The target was the bacterial small ribosomal subunit protein bS6.

Target sequence: MPLYETMLIARQDLSPAQVDELAAGYAKIITDGDGTVLKTDNWGLKTLGYRIQKNKKGHYVLFNFDTQSPALLEMERLMRLSEDVLRYISVKVDAFAVEEEEPETTDEKKEAA

Starting minibinder sequence: MSLIEKMLDFLKIIFGGVEDEELNEYIRQLEELAEEGSEESEKEAVKIYRKALRAMKRIIKSQ

Backbone model:
């Protein structure tokens, strides 16, 4: 199953709750297409290096998806049409970083050993 | 617009107001790979882009 890392930049005047709703809407497109959303990471509102559609700042959201390309392409189509999304990019990846996310669990410590 | 060019666009949007040597080096490497345009260049570009994102996340979260 292909893995994708998607980044989007949302317009600055959205509230944190509205950004969460936006992200959930895109995640639903993936799950409706039988994909899995492995991570949604909201980086917060940050200054942009240049203005996009009168925005000096933007909300950055990173997603990790396990999905087939038709669902990803549909999500990107909707992002392209959305007035709330300033930029997006999806990159096919081989794996996601796991060590950073699992500092406490020991499930892979081999119960039998 | 090619995948590498989109990667560059994202990185430059985020770092246009921030000077970081590590990130500037990743941008330079991506620019070289965009000029090559091969399938091998795209695979290498993905690796560099992901390193840049980790550096960016570190910088952004420290602010």
């Amino acid at each position: 199953m292909p893995l994708y890392e998607t980044m989007l930049i949302a317009r600055q005047d959205l509230s944190p709750a509205q950004v969460d709703e936006l992200a959930a809407g895109y995640a639903k497109i993936i799950t409706d297409g039988d994909g899995t959303v492995l991570k949604t990471d909201n980086w917060g509102l940050k200054t942009l290096g240049y203005r996009i559609q009168k925005n000096k700042k933007g909300h950055y959201v990173l997603f990790n998806f396990d999905t087939q390309s038709p669902a990803l392409l549909e999500m990107e189509r909707l992002m392209r049409l959305s007035e709330d999304v300033l930029r997006y990019i999806s990159v096919k990846v081989d794996a996601f970083a796991v060590e950073e996310e699992e500092p406490e669990t020991t499930d892979e410590k081999k119960e039998a050993a | 617009m090619s995948l590498i060019e989109k990667m560059l666009d994202f990185l430059k949007i985020i770092f246009g107001g921030v000077e970081d040597e590590e990130l500037n080096e990743y941008i330079r490497q991506l620019e070289e790979l965009a000029e090559e345009g091969s399938e091998e260049s795209e695979k290498e570009a993905v690796k560099i882009y992901r390193k840049a994102l980790r550096a960016m996340k570190r910088i952004i979260k420290s602010q």

All the structures and binding outcomes described here were predicted by computation, and none was measured.

The first candidate was I13M+L53M, and judged against the starting design, its predicted hold on the target was neither firmer nor looser. In the binder's helix 1, Met13 gave up Ile13's contact with target Leu48 but still lay against Ile9, Tyr50, Ile52 and Arg87 and kept the backbone hydrogen bond to Gly49. In helix 3, Met53 settled onto target Met7, which Leu53 had only grazed. Both swaps preserved hydrophobic character, which may be why little changed. The starting design remained the running best.

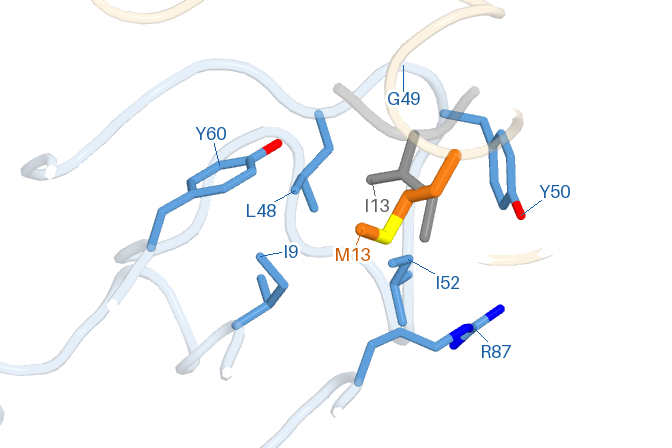
I13M beside target Ile9, Leu48, Tyr50 and Ile52, with the old side chain in gray, the new one in orange and target residues in blue. Throughout, dashed lines are the polar contacts of just the one model drawn; the discussion ignores those that don't recur across predictions.

Next came F10I+R54N, which was expected to leave the complex about as strong as before. Phe10 in helix 1 had spread across target Met7, Leu8, Ile9, Arg87, Tyr88 and Ile89, whereas the smaller Ile10 reached only Ile89. Position 54 in helix 3 had no lasting contact either way, and binder Ile60 picked up target Tyr60. The contacts do not explain why so much packing could go at no cost. Neither change was kept.

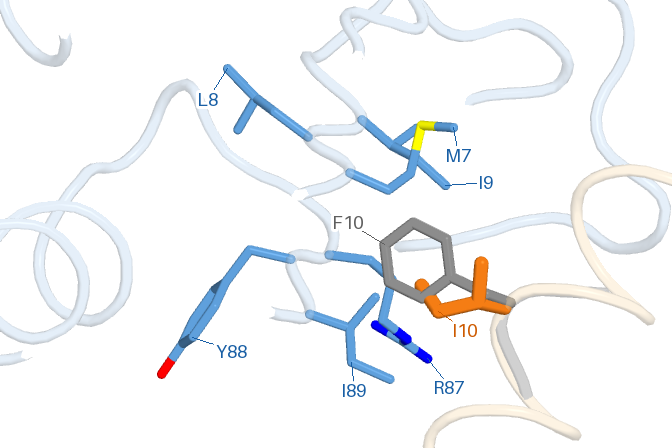
F10I among target Met7 to Ile9 and Arg87 to Ile89.

The binder was then changed by M7I+L53Y, with no net effect on modelled binding. In helix 1, Ile7 held on to target Ile89 but lost Val91. The larger Tyr53 packed against target Met7, Trp43 and Leu62, which leucine had merely brushed, and binder Met56 also reached target Met7. Gains on one helix may have offset the loss on the other, and the running best stayed as it was.

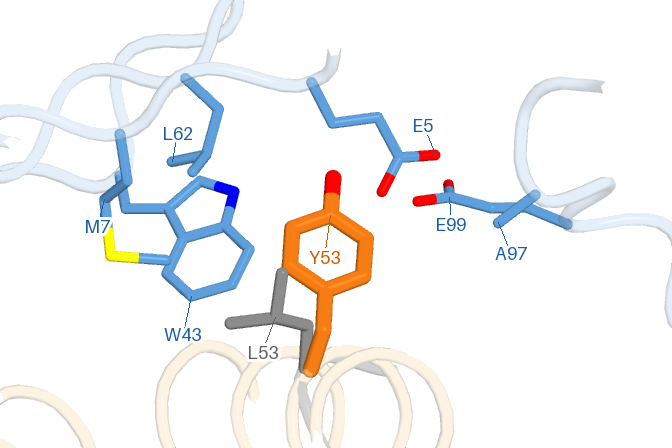
L53Y with target Glu5, Met7, Trp43 and Leu62.

Given M7G+K57W, the candidate was expected to fall short of the running best in binding. Glycine removed the side chain that had covered target Ile89 and Val91, and binder Leu3 and Val46 lost their packing on that strand too. In helix 3, Trp57 lay against target Met7, Trp43 and Leu62, but could not replace Lys57's salt bridge to Asp41. Either loss could have been responsible, and both changes were dropped.

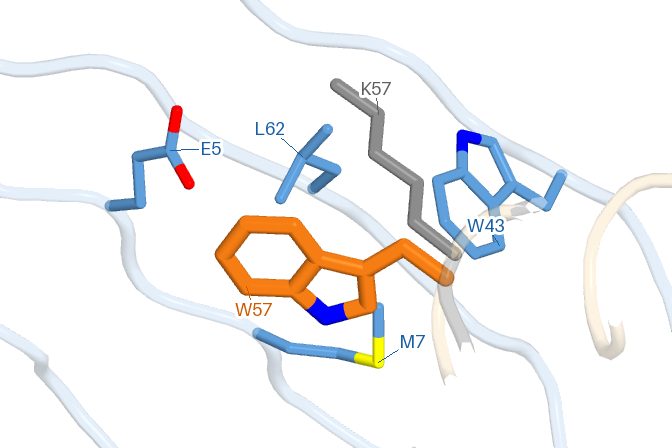
K57W near target Met7, Trp43 and Leu62, with the old binder laid onto the new pose.

Judged against the running best, F10M+M56F had a firmer predicted hold. Met10 kept all of the phenylalanine's target partners except Leu8, as a long, flexible hydrophobic chain often can. In helix 3, Phe56 rested on target Trp43, which Met56 had scarcely reached, and binder Ile14 gained contact with target Met7. The pairing of aromatic rings is a plausible source of the gain, though neither change was tested alone. Both were carried forward.

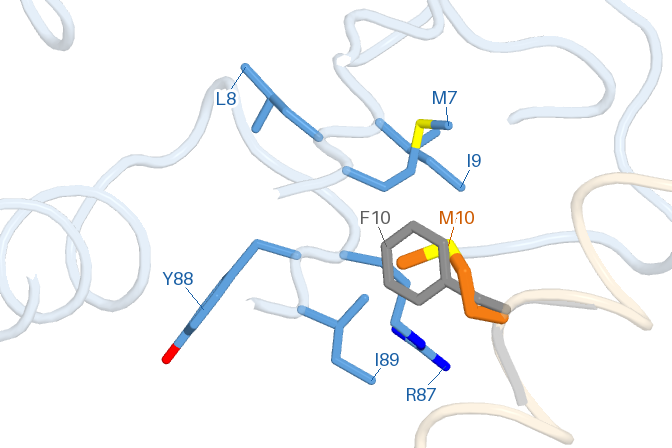
F10M with target Met7, Leu8, Ile9, Arg87, Tyr88 and Ile89.

L3I+R54S was expected to leave the strength of the complex unchanged. Near the start of helix 1, Ile3 sat on target Ile89 just as its isomer leucine had. Ser54 gave up only the arginine's glancing approach to target Ala97, so there was apparently little to lose. The pair was set aside.

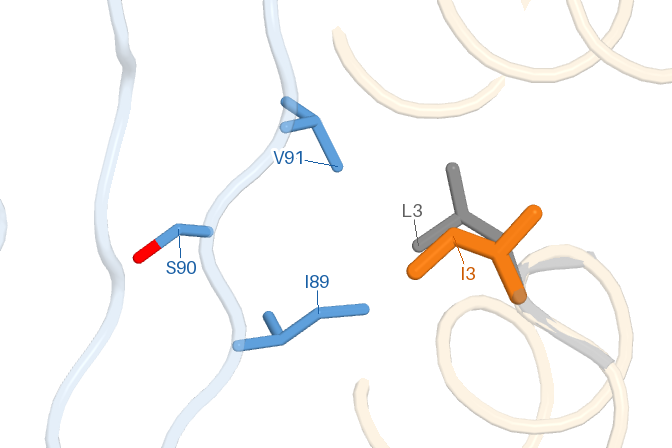
L3I beside target Ile89, Ser90 and Val91.

The binder was next changed by G17K, and what followed was an enhancement of predicted binding. Gly17, in the loop after helix 1, had made no persistent contact, whereas Lys17 formed a hydrogen bond to the backbone of target Gly49. This probably added a tether to the target loop already held by binder Ile13. Since the change came alone, the gain belonged to Lys17, which joined the running best.

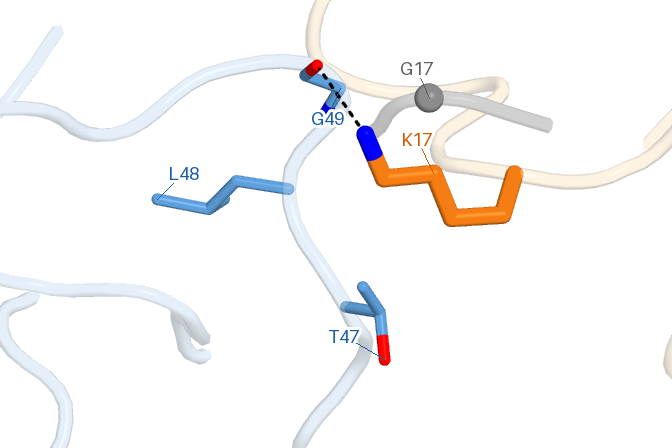
G17K next to target Thr47, Leu48 and Gly49.

With G16V+F56M, the candidate was expected to fall far short of the running best in binding. Val16 leaned on target Thr47, where the loop glycine had only skimmed the surface, but Met56 lost the phenylalanine's packing on target Trp43 and Tyr60. The hydrogen bonds from binder Ile14 to Tyr60 and from Lys17 to Gly49 also went. A branched residue may have strained the loop, the missing ring may have loosened helix 3, or both. Gly16 and Phe56 stayed.

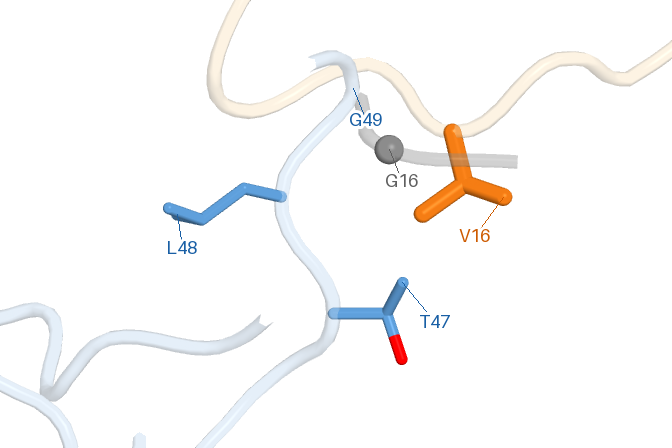
G16V alongside target Thr47, Leu48 and Gly49.

Set against the running best, the I60M candidate's modelled hold was looser. Ile60, near the end of helix 3, had lightly touched target Trp43 and Lys46, and Met60 brushed only Lys46. Binder Lys17 also lost its bond to target Gly49. So small a local difference does not readily explain the result, and Ile60 was retained.

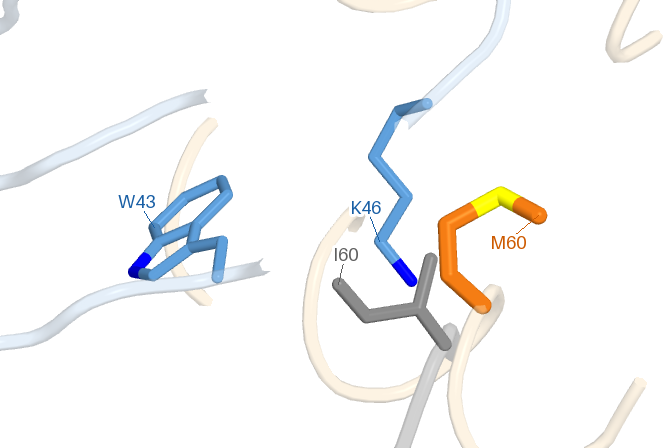
I60M near target Trp43 and Lys46.

M10L+V46Y was expected to weaken the complex greatly. Leu10 still met target Met7, Ile9 and Ile89, but no longer Arg87 or Tyr88. In helix 3, Tyr46 touched target Val91 as valine had, gaining no partner for its bulk. Binder Ile13 and Ile14 lost their backbone hydrogen bonds to target Tyr60, and Ile14 came off target Met7. Either change could have disturbed the seating of helix 1, and neither was adopted.

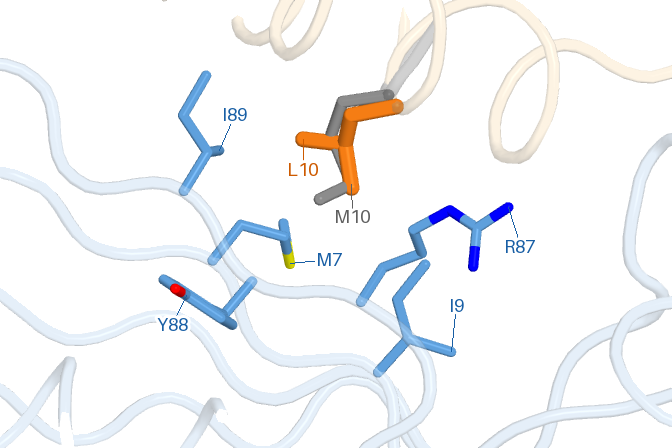
M10L amid target Met7, Ile9, Arg87, Tyr88 and Ile89.

When the binder was changed by R54F, predicted binding was impaired. Neither arginine nor phenylalanine at this helix 3 position engaged the target consistently, and the only contact lost was the bond from binder Lys17 to target Gly49. An exposed hydrophobic ring is generally unfavorable, but the contacts offer no direct explanation. Arg54 stayed.

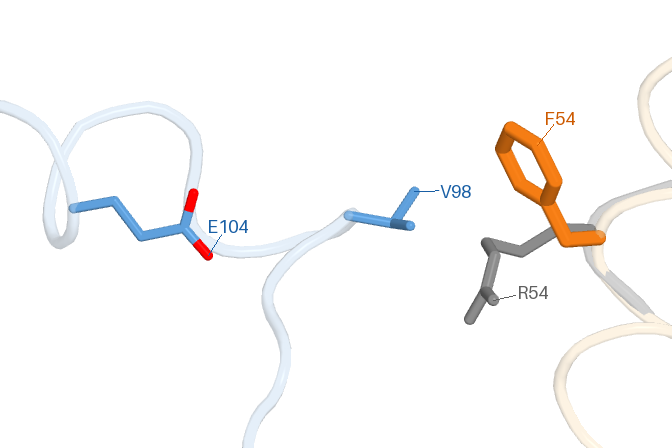
R54F with target Val98 and Glu104.

Given I13E, the candidate was expected to bind far less well than the running best. Ile13 had nestled among target Ile9, Leu48, Tyr50, Ile52 and Arg87. Glu13 made none of that packing, and its backbone bonded to Tyr50 instead of Gly49 and Tyr60. The binder shifted, with Ile14 leaving target Met7 for Ile9 and Gly49, while Asp9 and Lys17 lost their hydrogen bonds. This largely hydrophobic pocket probably could not accommodate a carboxylate, even with Arg87 nearby. The change was rejected.

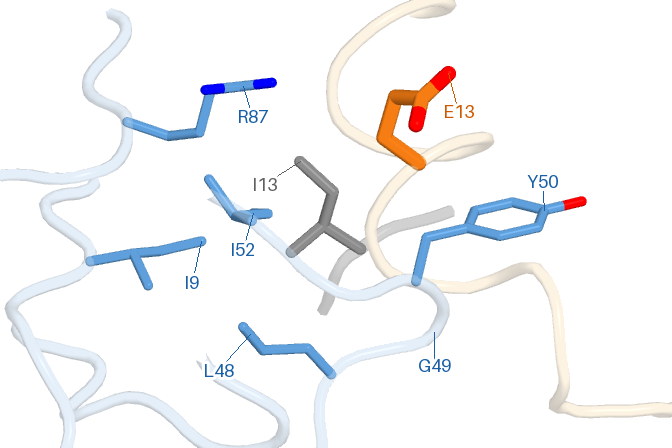
I13E among target Ile9, Leu48, Gly49, Tyr50, Ile52 and Arg87.

Compared with the running best, M10R+K57A had a far looser predicted hold. The binder could not be placed reliably on the target, so its new contacts are unknown. Arginine brought a charge to where Met10 had lain on target Met7, Ile9 and Ile89, and alanine removed the side chain that had paired with target Asp41 and rested on Trp43. Either could have done the damage, and both were discarded.

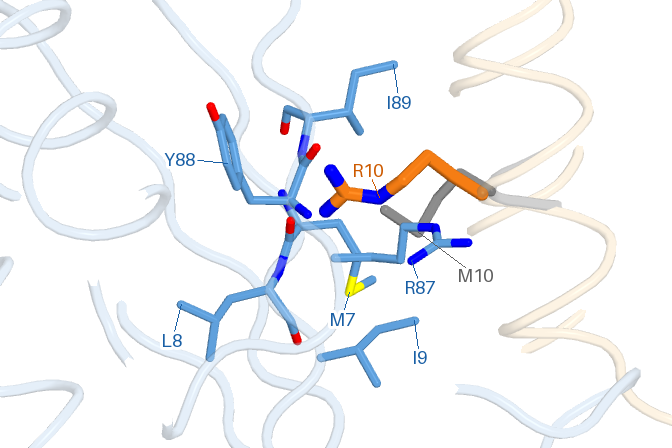
M10R with target Met7, Ile9, Arg87 and Ile89, the variant laid onto the earlier design's pose.

K57R+I60L was expected to make no real difference to the strength of the complex. Arg57 preserved the salt bridge to target Asp41 and the packing on Trp43, suggesting that either long, positive side chain could serve. Leu60 sat more closely on target Trp43 and Lys46 than isoleucine had, without evident benefit. The running best was unchanged.

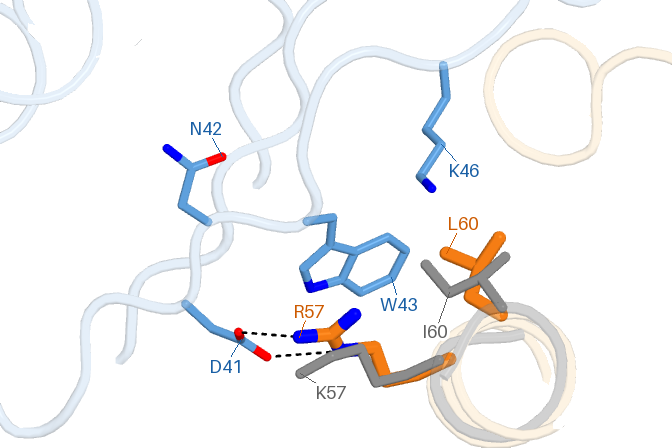
K57R+I60L beside target Asp41, Trp43 and Lys46.

The binder was then changed by K6R+V46I, and computed binding improved. In helix 1, Lys6 had only grazed target Ile89, whereas Arg6 lay against it and hydrogen-bonded to the backbone of Tyr88. Ile46 kept valine's contact with target Val91 using a slightly larger side chain. The arginine's bond was the more visible difference, but the contributions could not be separated. Both changes entered the running best.

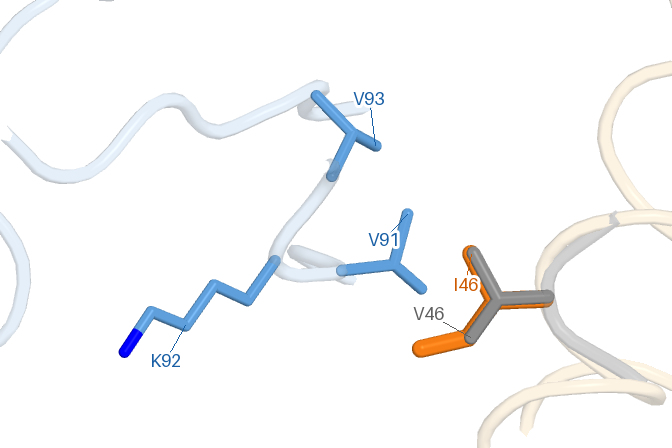
V46I next to target Val91, Lys92 and Val93.

With E32R+K51R, the candidate was expected to surpass the running best in binding. Neither position 32 in helix 2 nor position 51 in helix 3 made sustained contact with the target, before or after, so the interface does not explain the gain. An effect on the binder's own fold or overall charge is possible. Both arginines were carried forward.

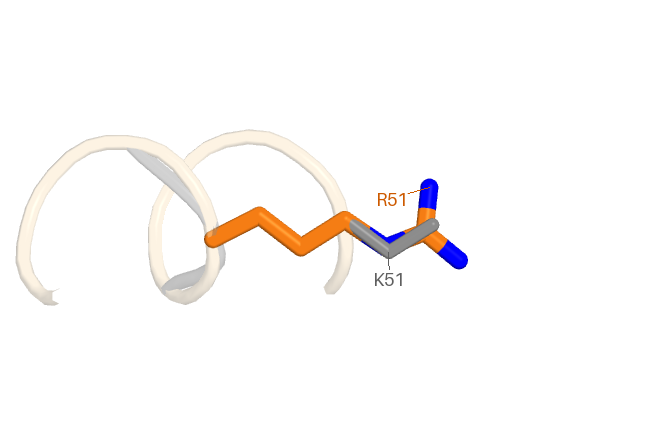
K51R, with no target residue close enough to be drawn.

Judged against the running best, the modelled hold of I14M+D20S was about the same. At the end of helix 1, Met14 kept the contacts with target Met7 and Tyr60 and extended to Trp43, while loop position 20 stayed out of the interface. Binder Leu53 came off Trp43, however, and the hydrogen bonds from Ile13 to target Tyr60 and Lys17 to target Gly49 disappeared. The gain and losses may have cancelled, and the pair was not kept.

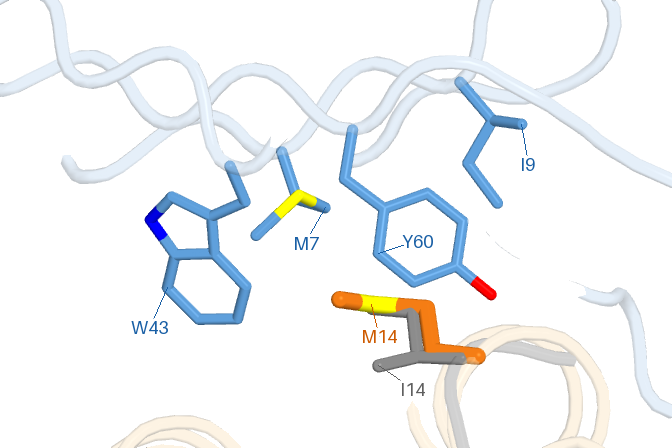
I14M with target Met7, Ile9, Trp43 and Tyr60.

S2N+M7I was expected to weaken the complex severely. Position 2, just ahead of helix 1, remained outside the interface, and Ile7 still covered target Ile89 and Val91. Farther away, binder Ile14 lost target Met7 and its backbone bond to Tyr60, and Lys17 let go of Gly49, although Ile60 gained Trp43. Helix 1 may have sat differently, but M7I had earlier been tolerated alongside L53Y, so the cause is uncertain. Neither change was taken up.

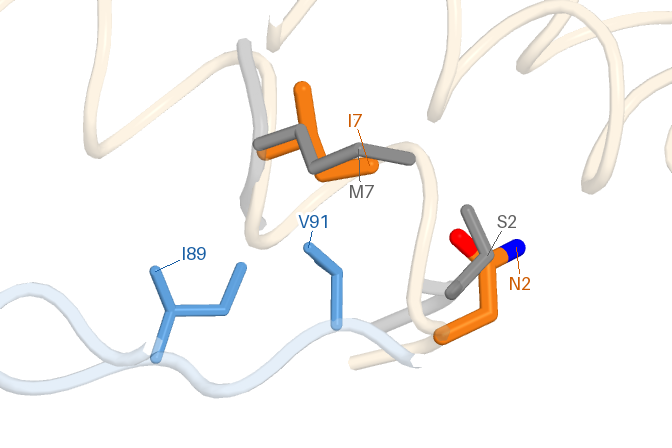
S2N+M7I with target Ile89 and Val91.

The best design overall carried K6R+F10M+G17K+E32R+V46I+K51R+M56F. It was predicted to bind far better than the starting design, with a confidently modelled interface.

Final sequence: MSLIERMLDMLKIIFGKVEDEELNEYIRQLERLAEEGSEESEKEAIKIYRRALRAFKRIIKSQ

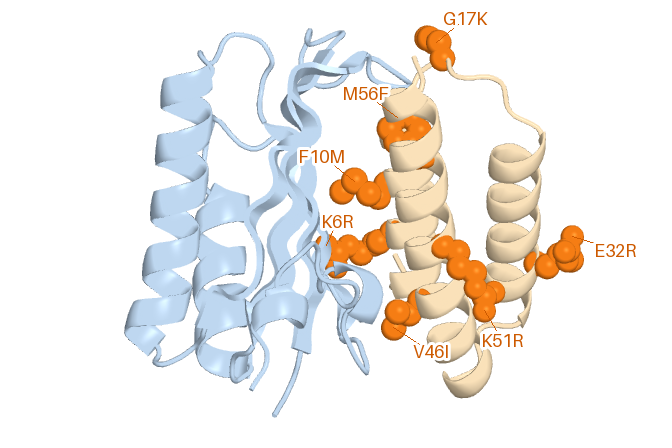
The whole final complex, with the target in pale blue, the binder in pale orange and side chains that differ from the start as orange spheres.

Against this target, the predictions favor hydrophobic faces on helices 1 and 3, laid across the target's strands and the adjoining loop. Position 13 wants a nonpolar side chain, isoleucine or methionine, for the pocket around target Ile9, Tyr50 and Ile52. Beside it, binder Met10 and Ile14 cover target Met7, Ile9 and Tyr60, while Leu3, Met7, Ile46 and Tyr49 cover target Ile89 and Val91. Binder Leu53 and Phe56 meet target Trp43, and an aromatic ring at 56 appears preferred, though it was only ever changed together with another position.

Around that core, the predictions favor polar anchors, most clearly binder Lys17 to the backbone of target Gly49. The best design also links Arg6 to the backbone of target Tyr88, Asp9 to target Tyr50 and Arg87, Arg50 to target Glu5, and a long positive residue at 57 to target Asp41. The single changes to avoid are glutamate at 13, phenylalanine at 54 and methionine at 60. Paired changes argue less directly against arginine or leucine at 10, glycine at 7, valine at 16, tyrosine at 46 and losing the charge at 57, and they counsel caution with asparagine at 2 and isoleucine at 7.